Student: How can a small binder hold on to a surface where greasy side chains lie among charged ones? Covering the first kind risks stripping water from the second. The target is a JAB domain-containing protein from Pseudomonadota, and the starting design is a 77-residue minibinder.

Target sequence: MSFVATWIVPGTQQLVYLREQPLEVFSRYIQEGIDSKEAGGILLGHVRGEHLEIIEATEPSFWDRRFRFLFERMPHFHHKLAMKRWRESNGLVRYIGEWHTHPQNVPTPSSIDLREWQILAADRRDGRPLLALIVGCNGLHVEYMYATGERRILHQPTHVTVADQ

Starting design: DDEEAFRFIERLFNYYEKYFNDSGYKEIRRLYEEIKSLLDASGGNMSEEQEKELRRLKRLFYKLIFQSLINYFEYQN

Backbone model:
């Protein structure tokens, strides 16, 4: 089963588009049972007007590599140089949100997920909600979480109908 | 091992605390202290429930620190 690439806030034209790389990562890390280890990372991409384009989902090993890279530079470089090298290695894409896996076919967030998402959303400095994504075995859960705890769940475009005609 | 894992977390928090002054500080510090308390209480012998909790705490801790670093780069003008 292929994961859906395009997601929409119902009743709007606000789209989230998942590029090939995030979809490939999600497929690789599907949690196929309760004994499987939960995986997760962050979502990187571009703000395109009212739309989002997600170009990268980081893998679980990302944290060790990025933070160890920084620490290996600190003893030998001024703080500003270390931060410059960090930026160069991460590129110019924006931090958009987070992803993790559930062993469910059609995933739903837990109360713990919602609390953690609100913490992450409240820590954002760009005034945008957090894009939060759960990878299940047969589909994705995709939502915006706001610092206030307000949620907007995104849907596949095929779930949006032109009902008034 | 637990000692190496904790030293990594401690170094990351110390780096964060030394160089950043942002809105995430209270939560990041709280998570650091919870991780330390969990590791101290376990004595190197963690139950399945404790390991699950540690993974949850570490995941959120990493995400918040990374968010702070990205915010720093995106909003440094």
């Amino acid at each position: 089963m292929s994961f859906v690439a395009t997601w929409i806030v119902p009743g709007t034209q606000q789209l989230v588009y998942l590029r090939e790389q995030p979809l490939e990562v999600f497929s690789r890390y599907i949690q196929e049972g309760i004994d499987s280890k939960e995986a997760g990372g962050i979502l990187l991409g571009h703000v395109r007007g009212e739309h989002l384009e997600i170009i990268e989902a980081t893998e679980p090993s990302f944290w060790d590599r990025r933070f160890r890279f920084l620490f290996e530079r600190m003893p030998h470089f001024h703080h500003k140089l270390a931060m410059k090298r960090w930026r160069e290695s991460n590129g110019l894409v924006r931090y958009i949100g987070e992803w993790h896996t559930h062993p469910q076919n059609v995933p739903t967030p837990s109360s713990i997920d919602l609390r953690e998402w609100q913490i992450l959303a409240a820590d954002r400095r760009d005034g945008r909600p957090l894009l939060a994504l759960i990878v299940g075995c047969n589909g994705l859960h995709v939502e915006y979480m706001y610092a206030t705890g307000e949620r907007r769940i995104l849907h596949q475009p095929t779930h949006v109908t032109v009902a008034d005609q | 091992d637990d000692e190496e894992a904790f030293r990594f977390i401690e170094r990351l928090f110390n780096y964060y605390e030394k160089y950043f002054n942002d809105s995430g500080y209270k939560e990041i510090r709280r998570l650091y202290e919870e991780i330390k308390s969990l590791l101290d209480a376990s004595g190197g012998n963690m139950s399945e429930e404790q390991e699950k909790e540690l993974r949850r705490l570490k995941r959120l801790f990493y995400k918040l620190i990374f968010q702070s670093l990205i915010n720093y780069f995106e909003y440094q003008n």

Tutor: In general, a binder has to match the shape while offering partners to the polar groups it buries. All structures and binding outcomes here come from computation rather than experiment. Each mutant is compared with the template, meaning the best design so far. The first template is the starting design, which has no reliably predicted position on the target.

Student: What does Leu69→Gly do in the binder's third helix?

Tutor: Computed binding goes down. Neither version docks convincingly, so contacts cannot explain it, although glycine generally destabilizes helices.

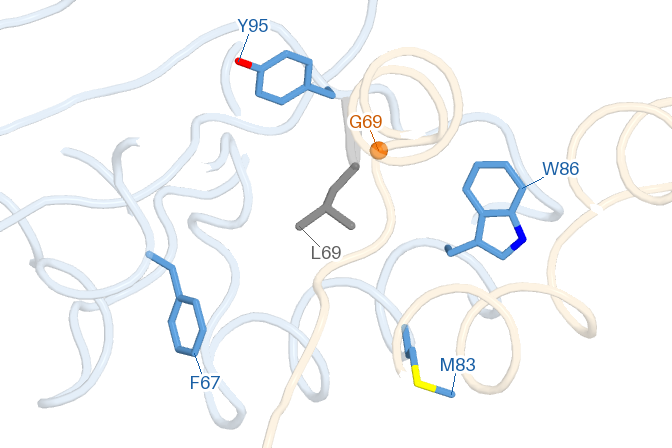
Leu69→Gly with target Phe67, Met83, Trp86 and Tyr95; in close-ups the old side chain is gray, the new one orange and the target's residues blue. Each close-up shows one of several predicted models, with close polar atoms joined by dashes; the discussion ignores those that don't recur across predictions.

Student: And Gln67→Lys with Phe73→Leu, on the same helix?

Tutor: The pair is predicted to be harmful. It adds a positive charge and removes an aromatic ring, but the placement stays uncertain and neither substitution can be singled out.

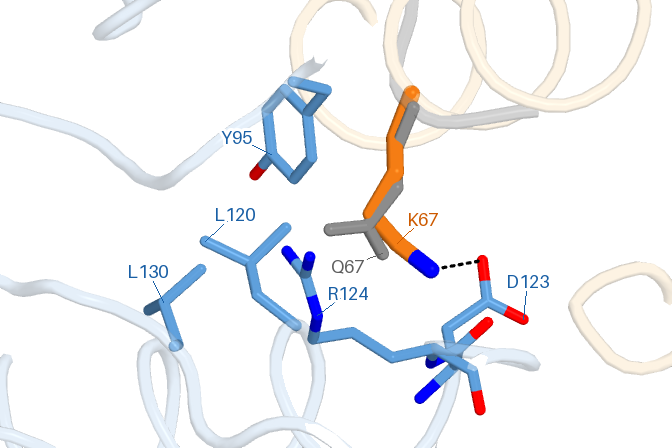
Gln67→Lys with target Tyr95, Leu120, Asp123 and Arg124.

Student: What about reversing a charge on that helix with Glu74→Arg?

Tutor: This mutant is expected to be a weaker binder. With no dependable pose before or after, there is no particular target charge to blame.

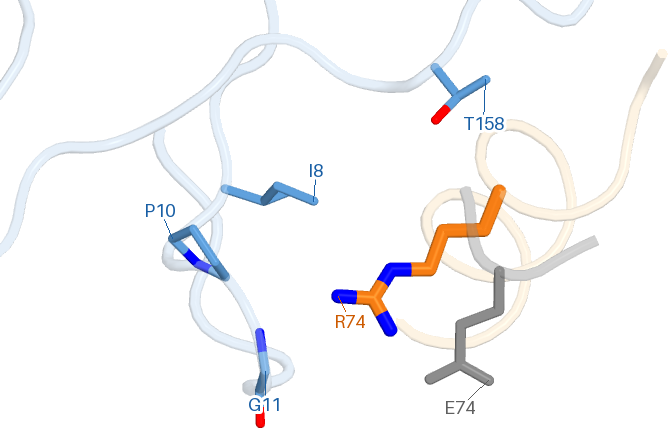
Glu74→Arg with target Ile8, Pro10, Gly11 and Thr158, the old binder laid onto the new pose.

Student: Suppose arginine goes in nearby, as Tyr72→Arg?

Tutor: That is predicted to be damaging. A flexible cation replaces an aromatic ring, but again there are no trustworthy contacts to interpret. The starting design remains the template.

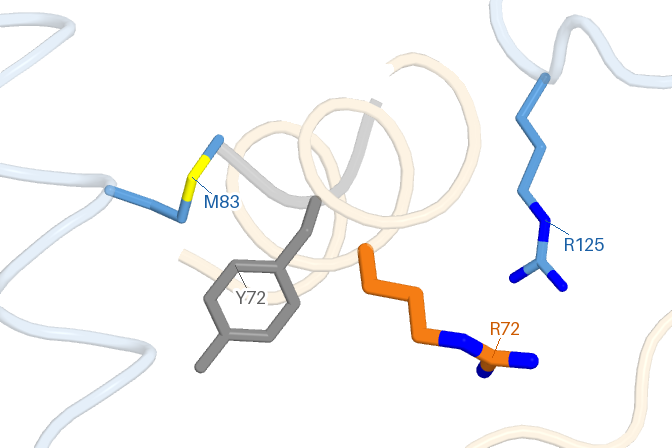
Tyr72→Arg with target Met83 and Arg125.

Student: How do Tyr19→Phe, Gln67→Met and Glu74→Asp fare together?

Tutor: Computed binding goes up, and this mutant becomes the template. A definite pose now appears, with binder Met67 resting against target Tyr95, Leu120, Asp123 and Arg124. Methionine's flexible, nonpolar chain plausibly suits the ring and the leucine better than an amide does. Binder Phe19, in the first helix, and Asp74 make no consistent target contact, but this mutant alone cannot divide the credit.

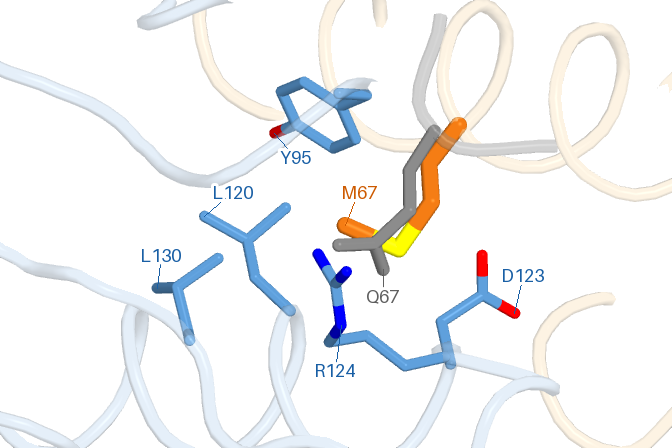
Gln67→Met with target Tyr95, Leu120, Asp123 and Arg124.

Student: What follows from Gly24→Ser, in the second helix, with Asp74→Glu?

Tutor: The combination is predicted to be harmful. In the template, binder Gly24 just grazes target Asp123, and Asp74 has no regular partner. The mutant no longer settles into a clear pose, leaving the cause open.

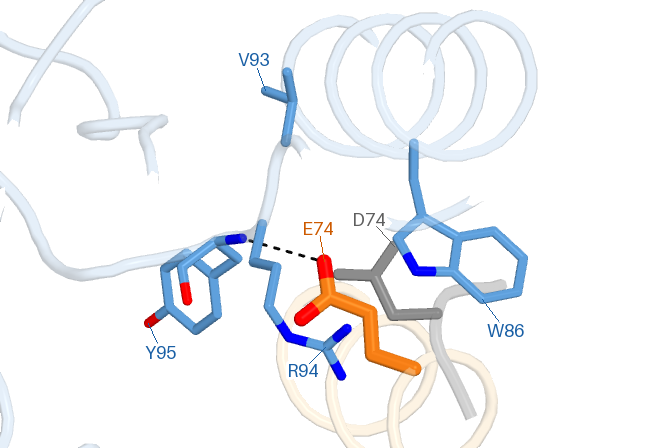
Asp74→Glu with target Trp86, Val93, Arg94 and Tyr95.

Student: And Phe8→Lys, in the first helix?

Tutor: Computed binding goes down sharply. Binder Phe8 lies against target Phe67, Arg68 and Phe71, and with lysine the docking becomes uncertain. This template's pose may depend on that aromatic packing.

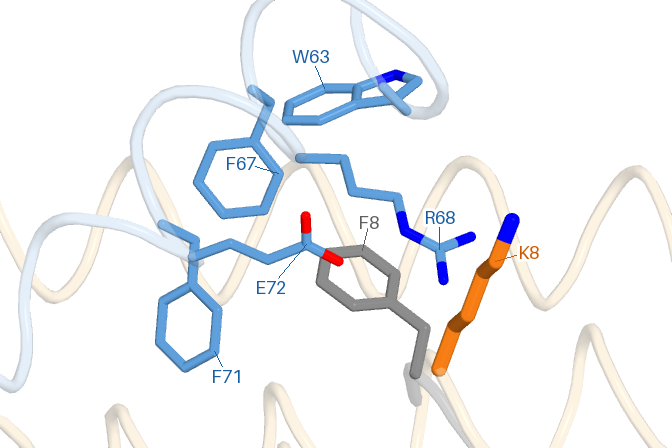
Phe8→Lys with target Phe67, Arg68, Phe71 and Glu72, the mutant laid onto the earlier design's pose.

Student: What does Asp74→Glu do by itself?

Tutor: The mutant is expected to be a weaker binder. Unlike aspartate, the longer glutamate reaches target Arg94, packing against it and forming a salt bridge. That gain does not explain the result, and it warns against judging a design by one attractive contact.

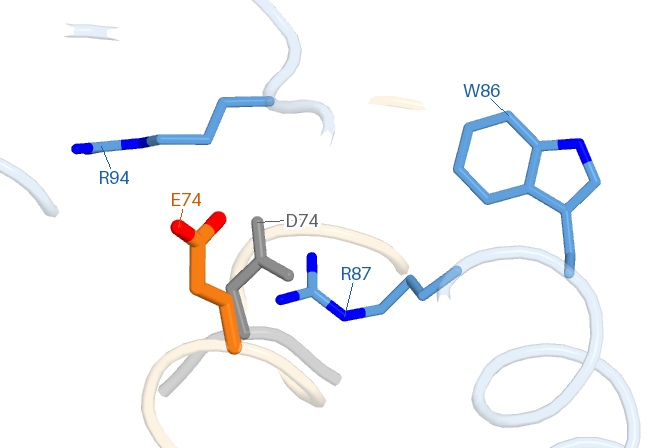
Asp74→Glu with target Trp86, Arg87 and Arg94.

Student: How about a nonpolar residue there, Asp74→Ile?

Tutor: It is predicted to be very damaging. Aspartate has no stable target contact to lose, yet with isoleucine the whole placement becomes doubtful. The contacts offer no reason, and the template stays.

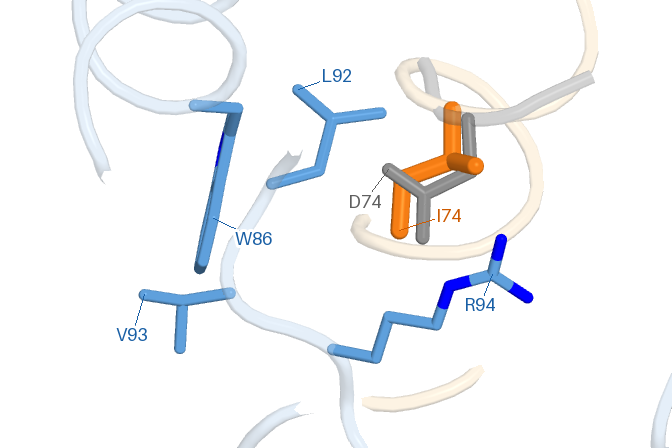
Asp74→Ile with target Trp86, Leu92, Val93 and Arg94.

Student: What happens when Phe8→Lys and Asp74→Glu are combined?

Tutor: Together they are predicted to be advantageous, and both enter the template. The binder shifts on the target. Its Lys8 keeps the contact with target Phe71, leaves Phe67 and Arg68, and forms a salt bridge with Glu72. Binder Glu74 now lies against target Trp86, Arg94 and Tyr95, hydrogen bonding through its own backbone to Arg94 and also bonding to the backbone of Tyr95.

Elsewhere, the backbone of binder Phe19 gains a hydrogen bond to target Arg125, while binder Ser23 and Phe66 meet target Ala122 and Pro75, respectively. Salt bridges from binder Glu4 to target Arg68 and binder Arg11 to target Glu72 disappear, as does Arg11's close approach to the like-charged Arg68. Since each substitution alone lowers computed binding, the likely lesson is that they jointly support an arrangement that neither sustains separately.

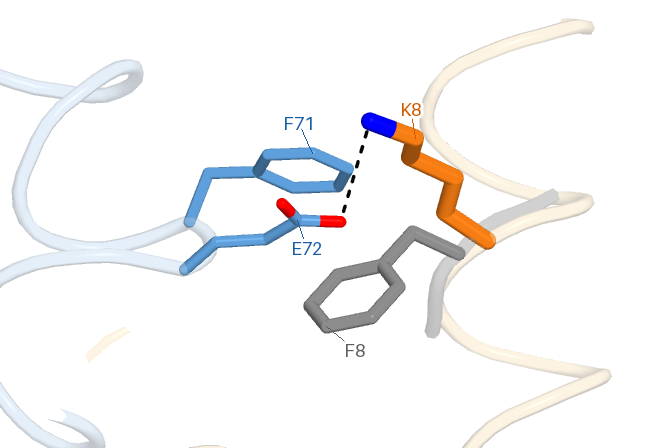
Phe8→Lys with target Phe71 and Glu72, the old binder laid onto the new pose.

Student: What if Met67→Gln restores the original residue there?

Tutor: Computed binding goes down steeply. In this template, binder Met67 nestles against target Ile42, Tyr95 and Leu120, whereas glutamine leaves no credible pose. The two side chains are similar in size, so polarity is the probable cause: an amide would give up water here with little in return. This time the effect of position 67 is isolated.

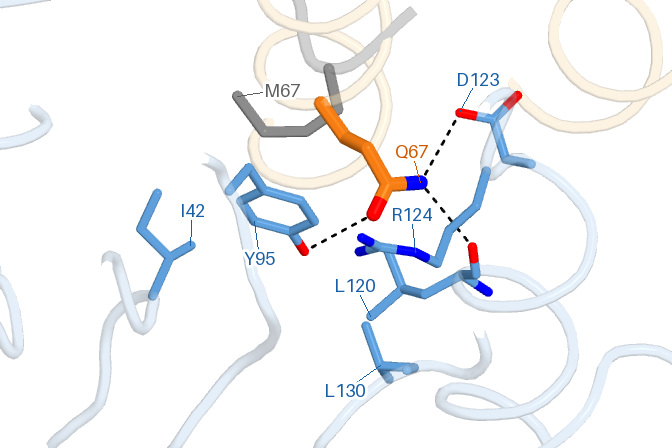
Met67→Gln with target Ile42, Tyr95, Leu120, Asp123 and Arg124.

Student: How does the mutant with Ala5→Leu, Lys8→Tyr and Glu74→Phe compare?

Tutor: It is expected to be a far weaker binder. Binder Ala5 has no persistent target contact, but Lys8 pairs with target Glu72, and Glu74 bonds to target Arg94 and Tyr95. With the bulkier, uncharged replacements, the binder cannot be placed reliably. Losing those polar interactions may matter, though the substitutions cannot be separated.

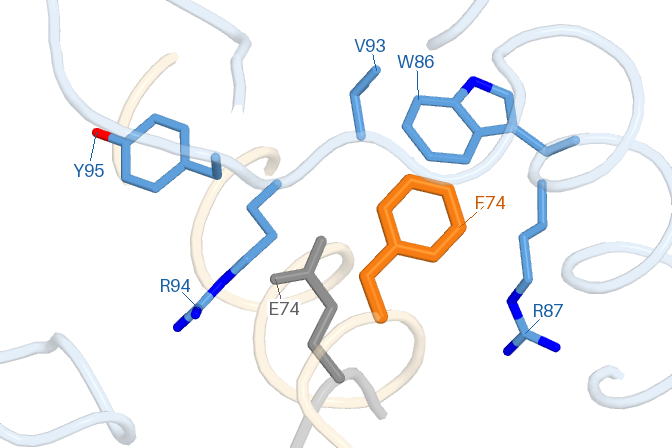
Glu74→Phe with target Trp86, Arg87, Arg94 and Tyr95.

Student: And Phe20→Asp, in a loop, with Arg56→Gln in the third helix?

Tutor: These are predicted to be strongly harmful as a pair. Binder Phe20 only brushes target Arg125, while Arg56 leans on target Ile112 and forms a salt bridge with Glu116. The mutant's pose is unresolved. Neutral glutamine cannot keep that charge pair, but the new acid in the loop could also be responsible.

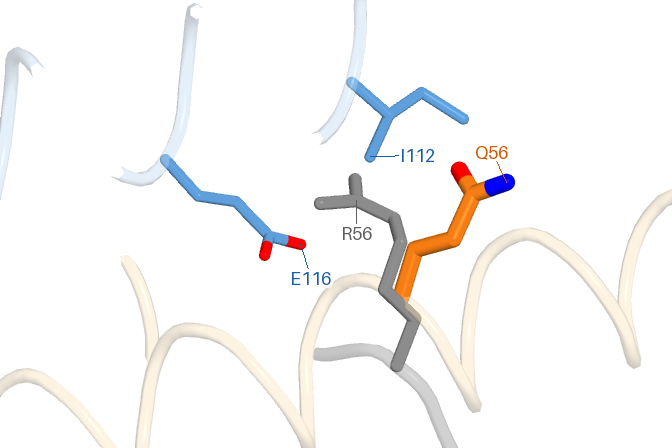
Arg56→Gln with target Ile112 and Glu116.

Student: What does shortening a side chain with Leu69→Ala do?

Tutor: It is predicted to be helpful, and Ala69 is carried forward. Leucine presses against target His79, which alanine scarcely reaches. Perhaps the smaller group relieves crowding. Glycine, smaller still, lowers computed binding in the starting design, but that is a different background, and alanine supports a helix much better.

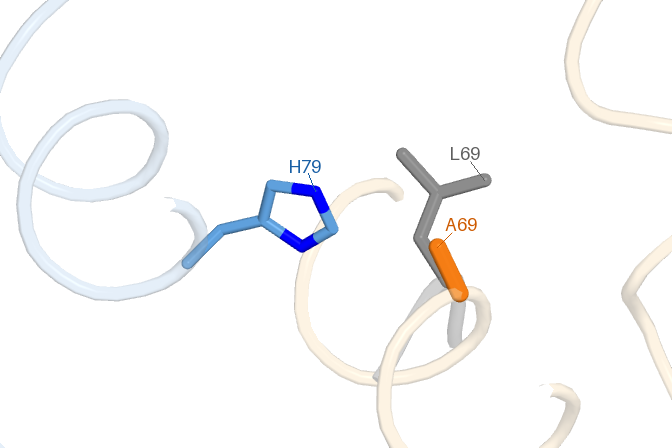
Leu69→Ala with target His79.

Student: What about its neighbours, Ile70→Val with Asn71→Gln?

Tutor: This mutant is expected to be a stronger binder and becomes the template. Binder Val70 keeps isoleucine's contacts with target His79, Ala82 and Met83 but lets go of Tyr95. Binder Gln71, like asparagine, sits against target Tyr95 and Arg124 and hydrogen bonds to the side chain and backbone of Asp123. Longer by a methylene, it also reaches target Arg125 and bonds to its backbone.

Nearby, binder Ser23 takes over from Asn21 in bonding to the backbone of target Ala122, and Asn21 moves its packing from target Asp123 to Arg125. Binder Leu60 meets target Leu120, while binder Phe20 loses a backbone hydrogen bond to Arg125. Trimming one residue and extending the next may improve the fit, but neither earns the credit alone.

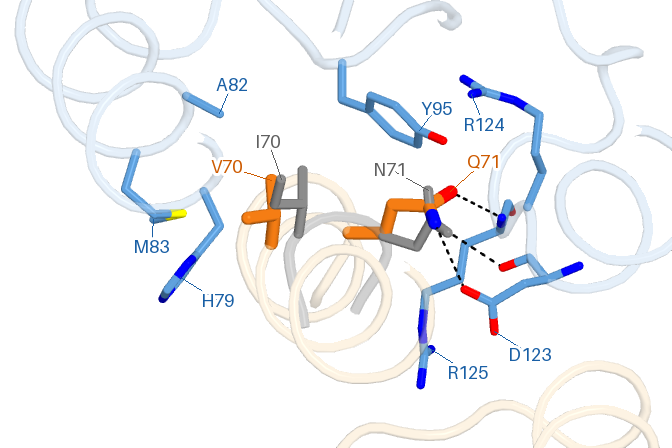
Asn71→Gln and Ile70→Val with target His79, Ala82, Met83, Tyr95, Asp123, Arg124 and Arg125.

Student: What comes of Tyr72→Asp with Glu74→Ile?

Tutor: Computed binding goes down a long way. Binder Asp72 trades tyrosine's packing against target Arg125 for a salt bridge. Ile74 still touches target Trp86 but loses glutamate's links to Arg94 and Tyr95. The pose shifts, bringing binder Leu12 and Tyr62 onto target Phe71, and binder Phe66 onto target Phe67. Meanwhile, binder Asn21 loses its contacts with target Asp123 and Arg125, and Ser23 its bond to target Ala122. The new contacts apparently fail to repay the lost hydrogen bonds, though either substitution could drive this.

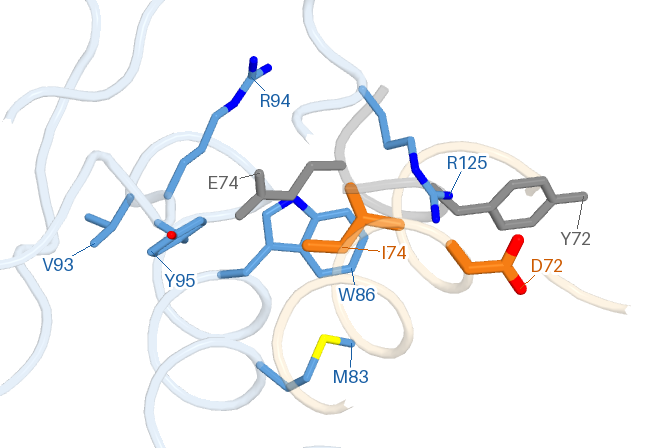
Glu74→Ile and Tyr72→Asp with target Met83, Trp86, Arg94, Tyr95 and Arg125.

Student: Which design comes out best overall?

Tutor: The template carrying Phe8→Lys, Tyr19→Phe, Gln67→Met, Leu69→Ala, Ile70→Val and Asn71→Gln, with position 74 back at glutamate. It is expected to be a far stronger binder than the starting design, and its interface is confidently predicted.

Final design: DDEEAFRKIERLFNYYEKFFNDSGYKEIRRLYEEIKSLLDASGGNMSEEQEKELRRLKRLFYKLIFMSAVQYFEYQN

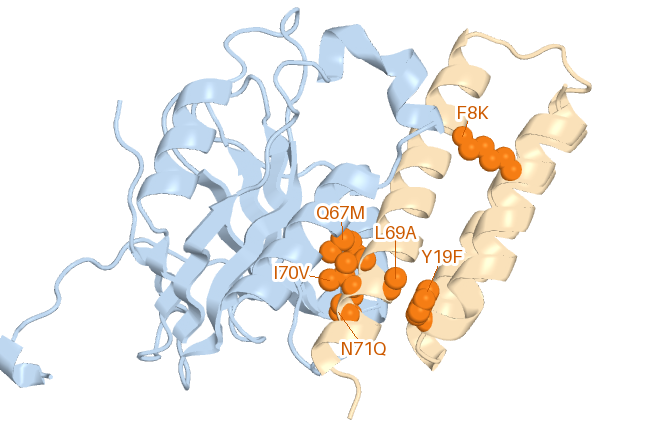
The whole final complex, with the target pale blue, the binder pale orange and side chains that differ from the start as orange spheres.

Student: So what does this target want from a binder?

Tutor: The predictions favor an interface carried by the third helix, with a nonpolar centre. The clearest case is flexible Met67, which ends up against target Ile42, His79 and Tyr95. Binder Leu60 and Leu64 cover target Leu120, while Phe66, Val70 and Phe73 line the target's surface from Pro75 to Met83. Small, helix-friendly alanine suits position 69.

Around that centre, they favor well-placed polar groups. Binder Arg56 and Lys63 pair with target Glu116 and Glu98, respectively. Binder Gln71, along with Asn21, Ser23, Ser68 and Tyr75, hydrogen bonds along the target stretch from Ala122 to Asp126. Binder Glu74 engages the target strand at Arg94 and Tyr95, although its advantage over aspartate appears only alongside Lys8.

They discourage a polar residue at binder position 67, glycine at 69 and isoleucine at 74. They also caution against trusting a new salt bridge without checking what happens to the rest of the interface.